Student: The site on this TonB-like protein from Rhodospirillaceae mixes exposed hydrophobic side chains with charged ones. How can an antibody Fv cover the former while satisfying the latter?

The target is: MDTNQQGTVLVRALVGTDGRPRDVRIWETSGFRLLDTAAEAAVRGWTFEPAYWNGRHTEAWVQVPVHFVLR

The starting Fv is: VH: QVQLLESGGKLVKPGGSLRLSCAASGFTFSDYSMIWIRQAPGKGLEWISYIFGRIDLAIYADSLMGRFTISRDNAKNSLYLQMNSLRTEDTAVYYCARDSLRFGGGLEDLEFDDHWGQGTLVTVSS VL: DIVMTQSPLSLPVTPGEPASISCRSSQSLLSILGYNLLEWYLQKPGQSPQLLIYLASNRASGVPDRFSGSGSGTDFTLKISRVEAEDAGVYYCMQSLQYPDTFGGGTKVEIK

Structure prediction before any mutation:
């Protein structure tokens, strides 16, 4: 069955100094509820390279496009 | 125990404005998307708008075309619907609801624990 | 918008007999993650809607096992194996796959 369900979810994550996301927000919807929910859940489980400023790790927001494609 | 209580419904003349409130308790309000749904007397259910938790990103039914604004105040555990340029076809019971679709872990860990308020009646009449 | 079509519009039922309600969607509700994002609600007279079935076939907490949901893609069915007086009300299907969420027109179940 062809669902024709594709899209991109833009997620923003506040990455802590330990590389773990401290806050995750949907910034742009894919138009599909489950894709948005899945993207948020996935990004919450990711680890990121912490931002680096003046010789120290710092918290920073990053924007993560999560692409859903049929194949 | 999750509770949602709508208020603010009353009789309003066409062209008027009204703000509805929904008081939430029994859960971490900011973690959940929230929804307004309405039901005209004797008619079916109509989705109005959706607001994401933690950020002011909102989605509206096309039929409302900029007349209604959903908002939330996470510090007060409150959801709002600002209704402007009211028309007689806006007469309805307005429900707030919590979007309860969440992953707990894997695909088999989806949680779906729906909650609706009791509704508040808006009457738009000359 | 995804259009949801319910049948029948009205369903008089004798207590103890089975009932079946059909819901069809204008597009497949099967997500690429393998879930059918279709819900069933019951609105009893004078009450707000309450969830019966989610993801096409899962009973919500506290819902008796005489209620069952089935179907996939575009065709879905709610069955009540033995109707009781407390089951009277209007039943709605709803898709939650694609914004905006959309409801079927409702099926009024009346106890004869």
């Amino acid at each position: 069955m062809d669902t024709n369900q594709q899209g991109t979810v833009l997620v923003r994550a506040l990455v802590g100094t330990d590389g773990r996301p401290r806050d995750v927000r949907i910034w742009e919807t894919s138009g599909f509820r489950l894709l948005d929910t899945a993207a948020e859940a996935a990004v919450r489980g990711w680890t990121f390279e912490p931002a680096y400023w003046n010789g120290r790790h710092t918290e920073a927001w990053v924007q993560v496009p999560v692409h859903f494609v049929l194949r | 125990q999750v509770q949602l209580l709508e208020s603010g419904g009353k009789l309003v003349k066409p062209g008027g404005s009204l703000r509805l409130s929904c008081a939430a308790s029994g859960f971490t309000f900011s973690d959940y998307s929230m929804i307004w749904i309405r039901q005209a007397p004797g008619k079916g259910l109509e989705w109005i708008s959706y607001i994401f938790g933690r950020i002011d990103l909102a989605i509206y039914a096309d039929s409302l075309m900029g007349r209604f604004t959903i908002s939330r105040d996470n510090a007060k555990n409150s959801l709002y619907l600002q209704m402007n340029s009211l028309r007689t076809e806006d007469t309805a019971v307005y429900y707030c609801a919590r979007d309860s679709l969440r992953f707990g872990g894997g695909l088999e860990d989806l949680e779906f624990d729906d909650h609706w308020g009791q509704g508040t009646l808006v009457t738009v009449s000359s | 918008d995804i259009v949801m079509t319910q049948s029948p519009l009205s369903l008089p039922v004798t207590p103890g007999e089975p009932a079946s309600i059909s819901c069809r969607s204008s597009q497949s509700l099967l997500s690429i993650l393998g879930y059918n994002l279709l819900e069933w609600y019951l609105q009893k007279p004078g009450q707000s809607p309450q969830l019966l079935i989610y993801l096409a076939s899962n009973r919500a907490s506290g819902v008796p096992d005489r209620f069952s949901g089935s179907g996939s893609g575009t065709d879905f069915t709610l069955k009540i194996s033995r109707v009781e007086a407390e089951d009277a009300g209007v039943y709605y299907c709803m898709q939650s796959l694609q914004y905006p969420d959309t409801f079927g027109g409702g099926t009024k179940v009346e106890i004869k």

Tutor: We can follow replacements made on the parent sequence, the best design at each point. All structures and binding effects here are inferred by computation, not observed. Numbering runs sequentially along each chain, and binder residues are marked heavy or light.

Student: The first trial is light Y to P at position 99. This tyrosine lies against target G31 and R33, hydrogen-bonds to D36, and pairs backbones with G31.

Tutor: That is predicted to be severely damaging. No reliable pose emerges, plausibly because proline lacks both the phenol and the backbone NH.

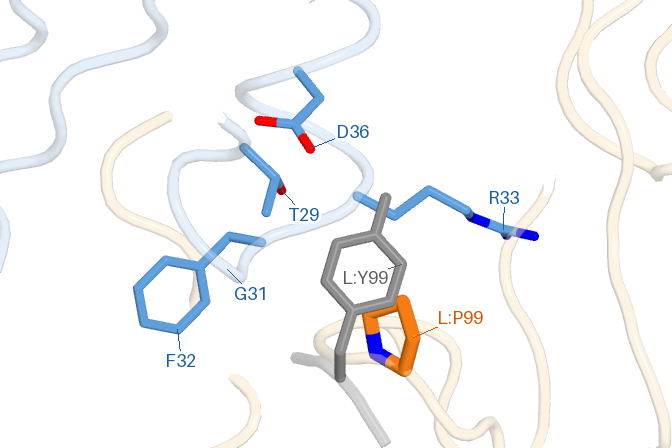
Light Y to P at position 99, with the old side chain gray, the new orange, and target G31, R33 and D36 blue. In every panel, a dashed line is a polar contact in that particular model; the text counts only contacts that most of the models share.

Student: What about heavy L to F at position 57, heavy D to S at position 99 and light Y to G at position 35? The originals respectively touch target I26, form a salt bridge with R33, and touch L34.

Tutor: The combination is predicted to bind worse. The phenylalanine meets T29, serine only grazes R33, and glycine leaves L34. Losing the charge pair may contribute, but nothing isolates it.

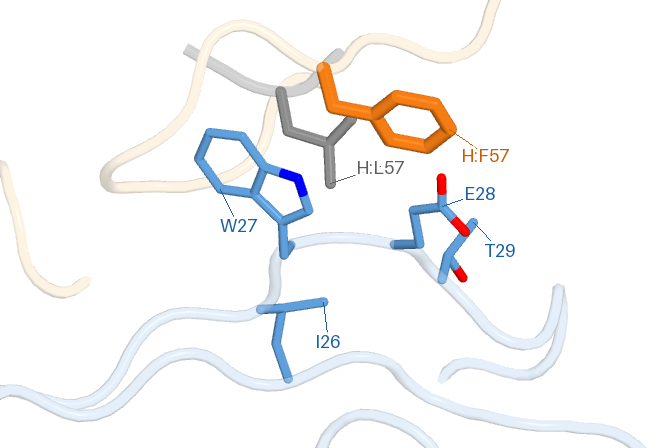
Heavy L to F at position 57, near target I26 and T29.

Student: And light S to Y at position 28, which rests against target M1?

Tutor: It is predicted to be tolerated, with no real gain, so the parent sequence stays. Tyrosine touches T3 instead, suggesting an undemanding edge of the site.

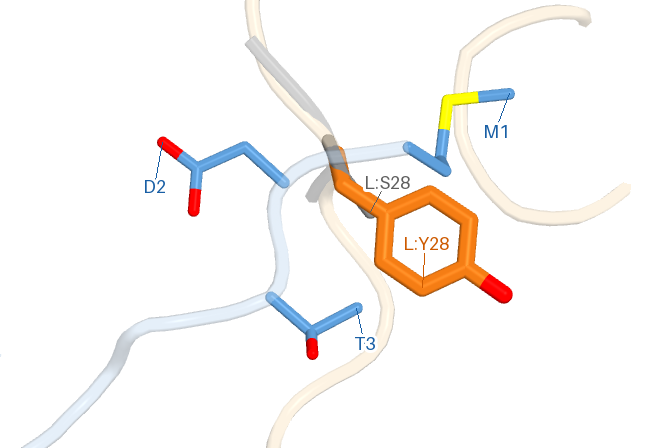
Light S to Y at position 28, beside target M1 to T3.

Student: Next come light I to V at position 32 and light Y to A at position 99. The isoleucine contacts target Q5, L35, F68 and L70; the tyrosine holds G31, R33 and D36.

Tutor: This pair falls far behind in the prediction and finds no dependable pose. Both replacements remove hydrophobic surface, so either could be responsible.

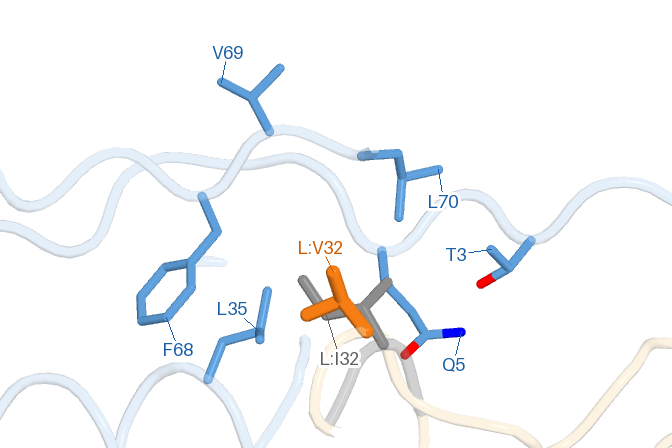
Light I to V at position 32, near target L35, F68 and L70.

Student: Consider heavy L to M at position 101, light S to Y at position 28 and light L to F at position 97. The heavy leucine touches target R33 and L34, the serine M1, and the light leucine Q5, F32 and the R33 backbone.

Tutor: Together they are predicted to bind more tightly, and become the parent sequence. Flexible methionine additionally reaches T37, phenylalanine keeps F32 but loses the backbone bond, and tyrosine has no stable partner. Better hydrophobic fit may explain this shared gain.

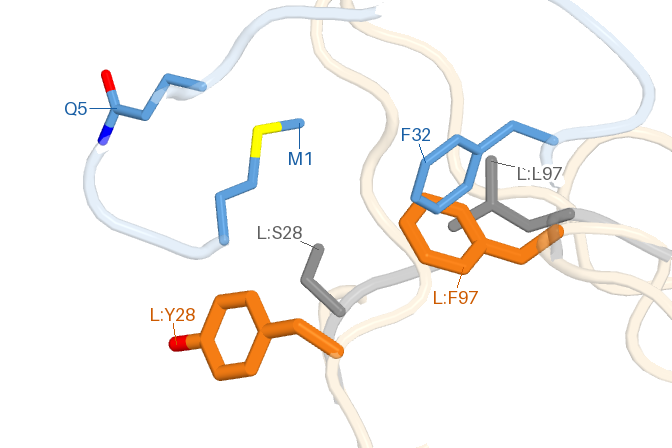
Light L to F at position 97 and S to Y at position 28, with target M1, Q5 and F32.

Student: What of heavy F to Y at position 52, against target I26, with heavy D to K at position 56, which has no lasting contact?

Tutor: They underperform in silico. The new hydroxyl bonds to target D36 while light Y99 loses that bond, so the tyrosines may compete. The lysine finds no partner, though its charge could matter.

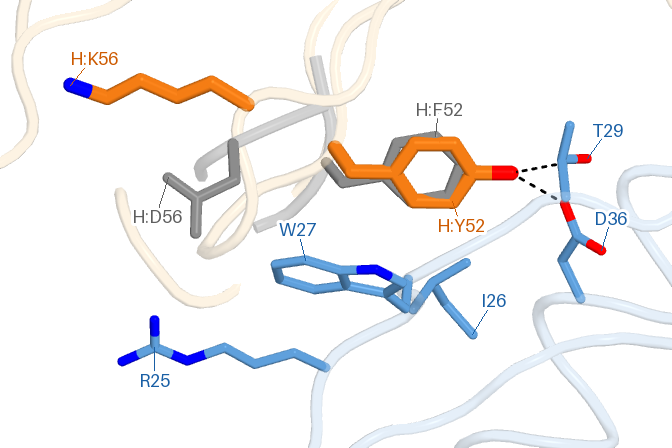
Heavy F to Y at position 52 and D to K at position 56, near target I26 and D36.

Student: Now take heavy L to R at position 110 and light L to Y at position 33. Both leucines touch target L34, the light one also L35 and F68.

Tutor: Much weaker binding is predicted, with no trustworthy pose. Charge and extra bulk may both suit this hydrophobic patch poorly.

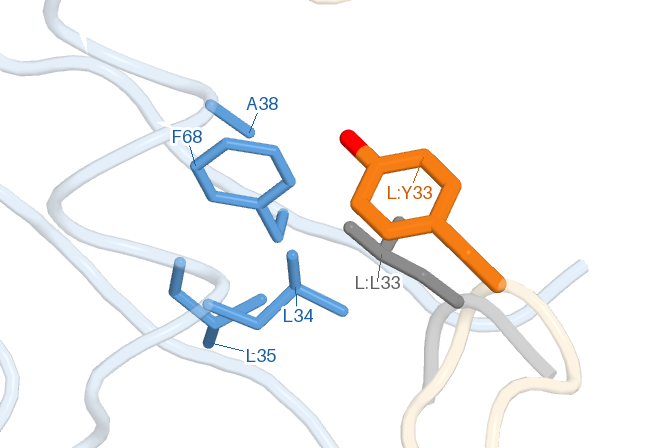
Light L to Y at position 33, overlaid on the earlier pose near target L34, L35 and F68.

Student: And light L to E at position 33 alone, at that same patch?

Tutor: It is predicted to bind far worse. Glutamate keeps target L34 but loses L35 and F68. A carboxylate is probably costly to shield from water among these nonpolar residues.

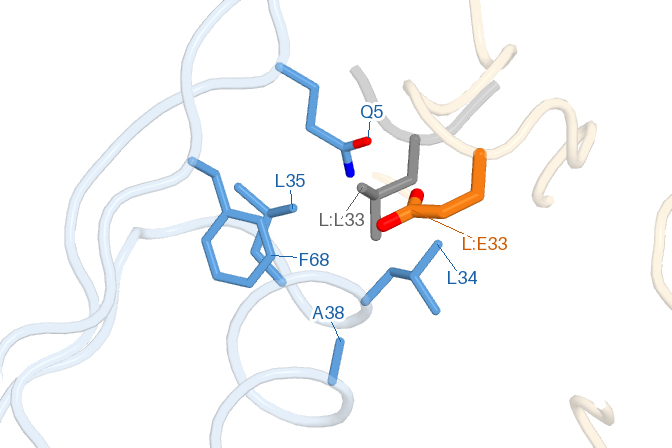
Light L to E at position 33, facing target L34, L35 and F68.

Student: How does heavy D to N at position 114 fare? It makes no consistent target contact.

Tutor: It comes out behind in the prediction. Asparagine makes none either, although heavy L107 loses target A42. The aspartate might support the shape of CDR-H3; direct contacts do not explain this.

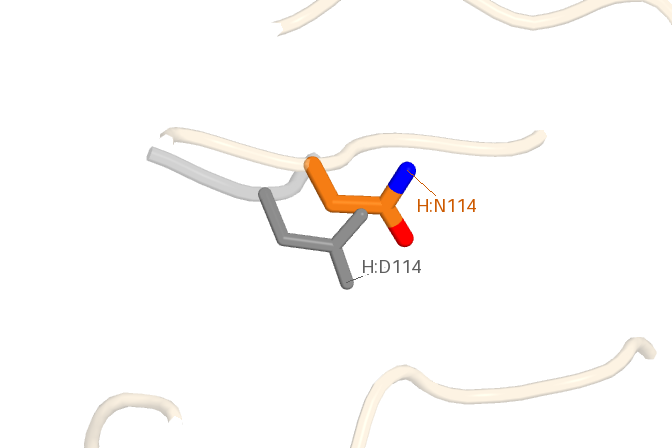
Heavy D to N at position 114, with no target residue nearby.

Student: Then there is heavy I to S at position 55, by now without a stable target contact.

Tutor: This is predicted to be advantageous and enters the parent sequence. Serine just brushes target I26, while heavy L57 gains I26 and E28 and some contacts elsewhere fade. Perhaps the smaller side chain lets CDR-H2 settle against that strand.

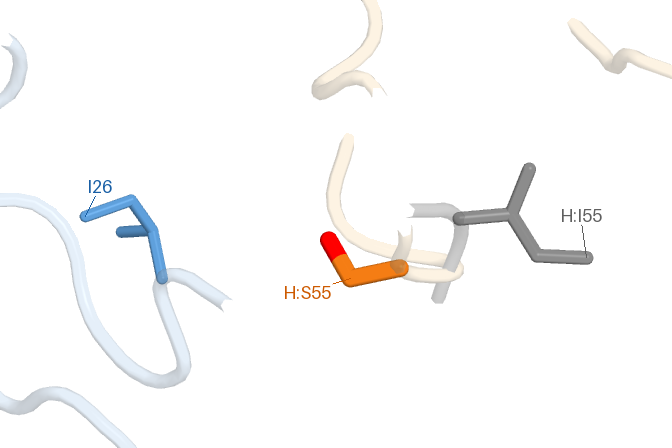
Heavy I to S at position 55, beside target I26.

Student: Suppose we combine heavy M to I at position 101, light L to R at position 33 and light Y to S at position 99. Methionine touches target R33, L34 and T37; leucine, L34; tyrosine, G31 through R33 and D36.

Tutor: The set underperforms heavily in silico. Isoleucine retains only L34, arginine disengages, and serine keeps just the G31 backbone bond. That bond apparently cannot make up for the lost side-chain packing.

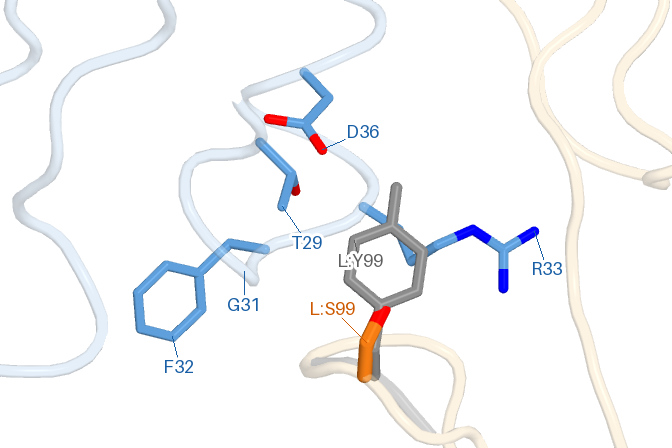
Light Y to S at position 99, near target G31, R33 and D36.

Student: What about heavy R to K at position 54, F to W at position 103 and L to F at position 110? Arginine pairs with target D23 and contacts R25; phenylalanine covers L34, T37, A38 and A41; leucine touches L34.

Tutor: They are predicted to bind more weakly. Lysine loses the salt bridge yet remains near positive R44. Tryptophan keeps only the alanines, while the new phenylalanine adds T37. Larger rings may fit this helix less well, though the lysine could be the cause.

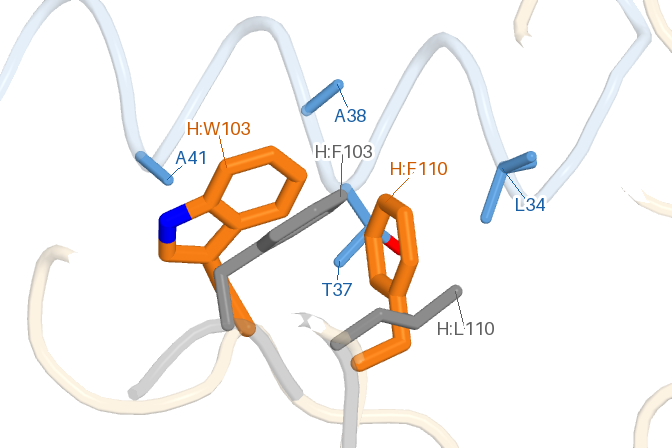
Heavy F to W at position 103 and L to F at position 110, along target L34, T37, A38 and A41.

Student: And heavy L to S at position 57, which lies on target I26 and E28?

Tutor: Binding is predicted to be worse. Serine hydrogen-bonds to the W27 backbone, which seemingly does not repay the leucine's packing.

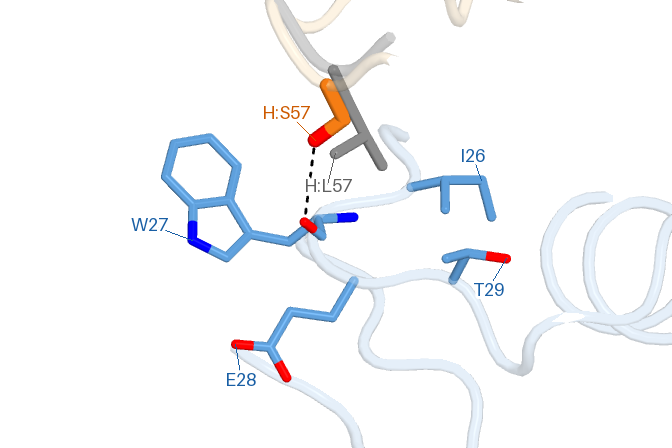
Heavy L to S at position 57, beside target I26, W27 and E28.

Student: Take heavy S to K at position 55, light S to Y at position 96 and light Y to N at position 99. The serines graze target I26 and R33 respectively; the tyrosine spans G31 through R33 and D36.

Tutor: This trial comes out far behind in the prediction. Lysine meets W27, the new tyrosine hardly reaches R33, and asparagine holds only G31. The missing phenol is again a likely contributor.

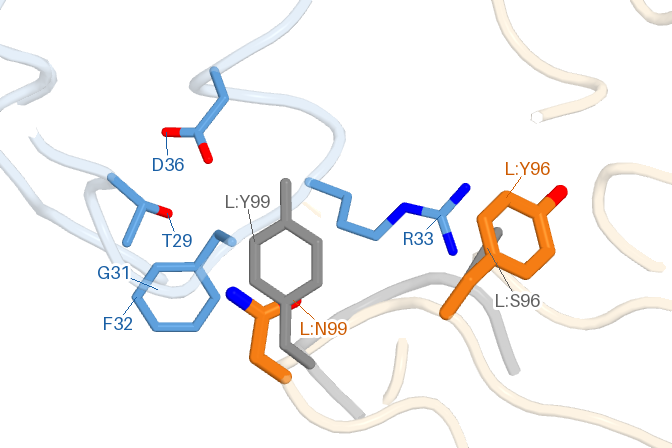
Light Y to N at position 99 and S to Y at position 96, near target G31, R33 and D36.

Student: Now light Y to D at position 28 and light I to H at position 32? Tyrosine skims target D2; isoleucine touches F68, V69 and L70, with a backbone bond to Q5.

Tutor: Predicted binding is about unchanged, and neither is kept. Aspartate has no steady partner, while histidine still covers F68 and L70, which may suffice.

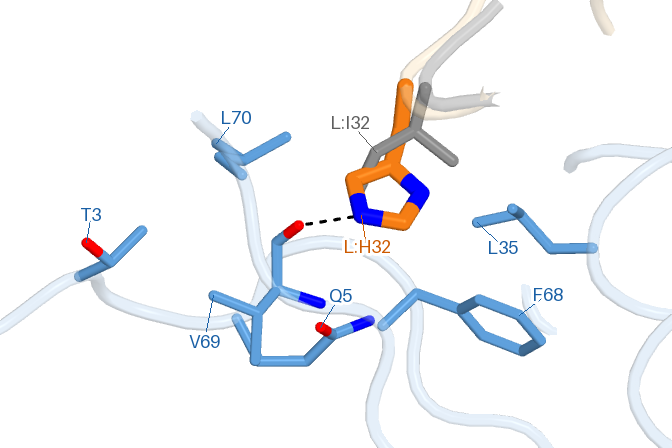
Light I to H at position 32, near target F68, V69 and L70.

Student: What of light L to F at position 30 and light S to V at position 31? Leucine touches target M1 and bonds through backbone to T3; serine brushes T3, Q5 and L34.

Tutor: They are predicted to be tolerated, without displacing the parent sequence. Phenylalanine lies on T3 and Q5, valine grazes Q5, and light I32 shifts toward F32, L34 and L35. The contacts seem to trade evenly.

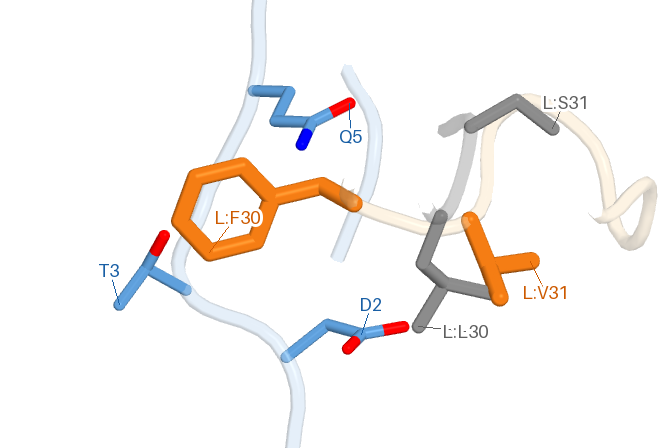
Light L to F at position 30 and S to V at position 31, with the old binder overlaid on the new pose near target T3 and Q5.

Student: Consider heavy R to Y at position 54 and heavy L to D at position 57. The originals engage target D23 and R25, and I26 and E28, respectively.

Tutor: The pair is predicted to be very damaging. Tyrosine keeps R25 without the D23 salt bridge, and aspartate scarcely meets W27. Acidic E28 may also repel the new carboxylate.

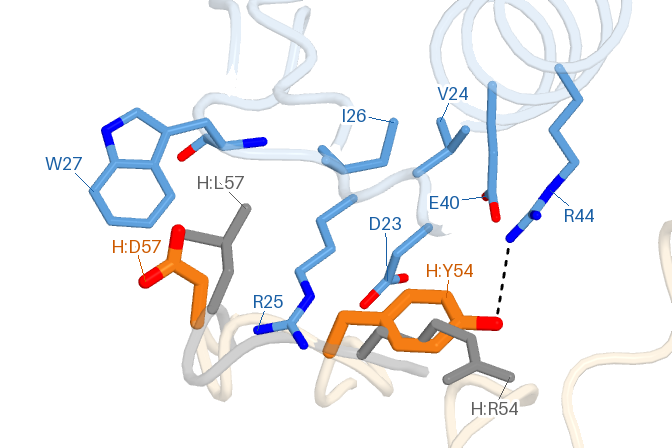
Heavy R to Y at position 54 and L to D at position 57, near target D23, R25, I26 and W27.

Student: And heavy G to A at position 53 with light Y to I at position 28? Glycine has no regular contact, and tyrosine skims target D2.

Tutor: They outperform the parent sequence in silico and are kept. Their own contacts hardly change, while light L30 gains packing on T3 and heavy L57 loses E28. Alanine might stiffen its loop, but the contacts leave the gain unexplained.

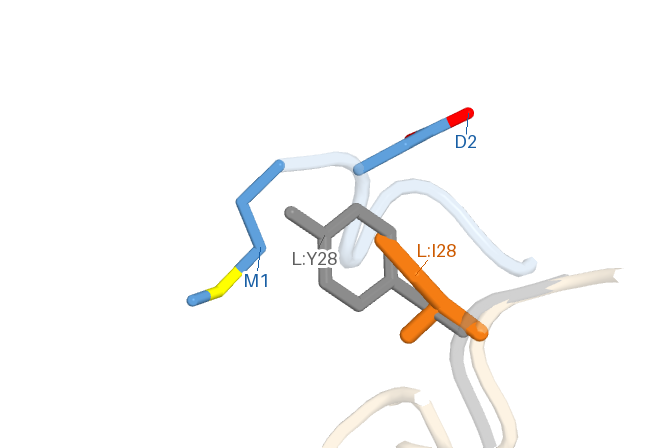
Light Y to I at position 28, near target M1 and D2.

Student: Which design is best overall?

Tutor: That last one, which is predicted to bind far better than the start, in a confidently modelled pose. It carries heavy A53, S55 and M101 and light I28 and F97: VH: QVQLLESGGKLVKPGGSLRLSCAASGFTFSDYSMIWIRQAPGKGLEWISYIFARSDLAIYADSLMGRFTISRDNAKNSLYLQMNSLRTEDTAVYYCARDSMRFGGGLEDLEFDDHWGQGTLVTVSS VL: DIVMTQSPLSLPVTPGEPASISCRSSQILLSILGYNLLEWYLQKPGQSPQLLIYLASNRASGVPDRFSGSGSGTDFTLKISRVEAEDAGVYYCMQSFQYPDTFGGGTKVEIK

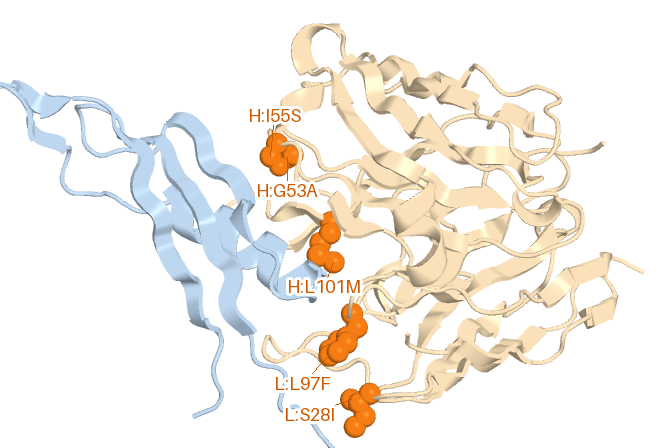
The final complex, target pale blue and binder pale orange, with side chains differing from the start as orange spheres.

Student: So what does this target want?

Tutor: The predictions favor hydrophobic cover for the target helix around L34, from heavy M101, F103 and L110 and light L33, with light I32 against F68 and L70 and light F97 against F32. They favor tyrosine at light position 99, combining packing with hydrogen bonds to target G31 and D36.

The favored design also pairs target R33 with heavy D99 and light D101, and target D23 with heavy R54, though no trial isolates these salt bridges. Beside target I26, the predictions prefer leucine at heavy position 57 and serine over isoleucine at 55. Light positions 28, 30 and 31 appear more permissive.

They disfavor charge at light position 33, a small polar residue at heavy 57, neutralizing heavy D114, and giving up light Y99.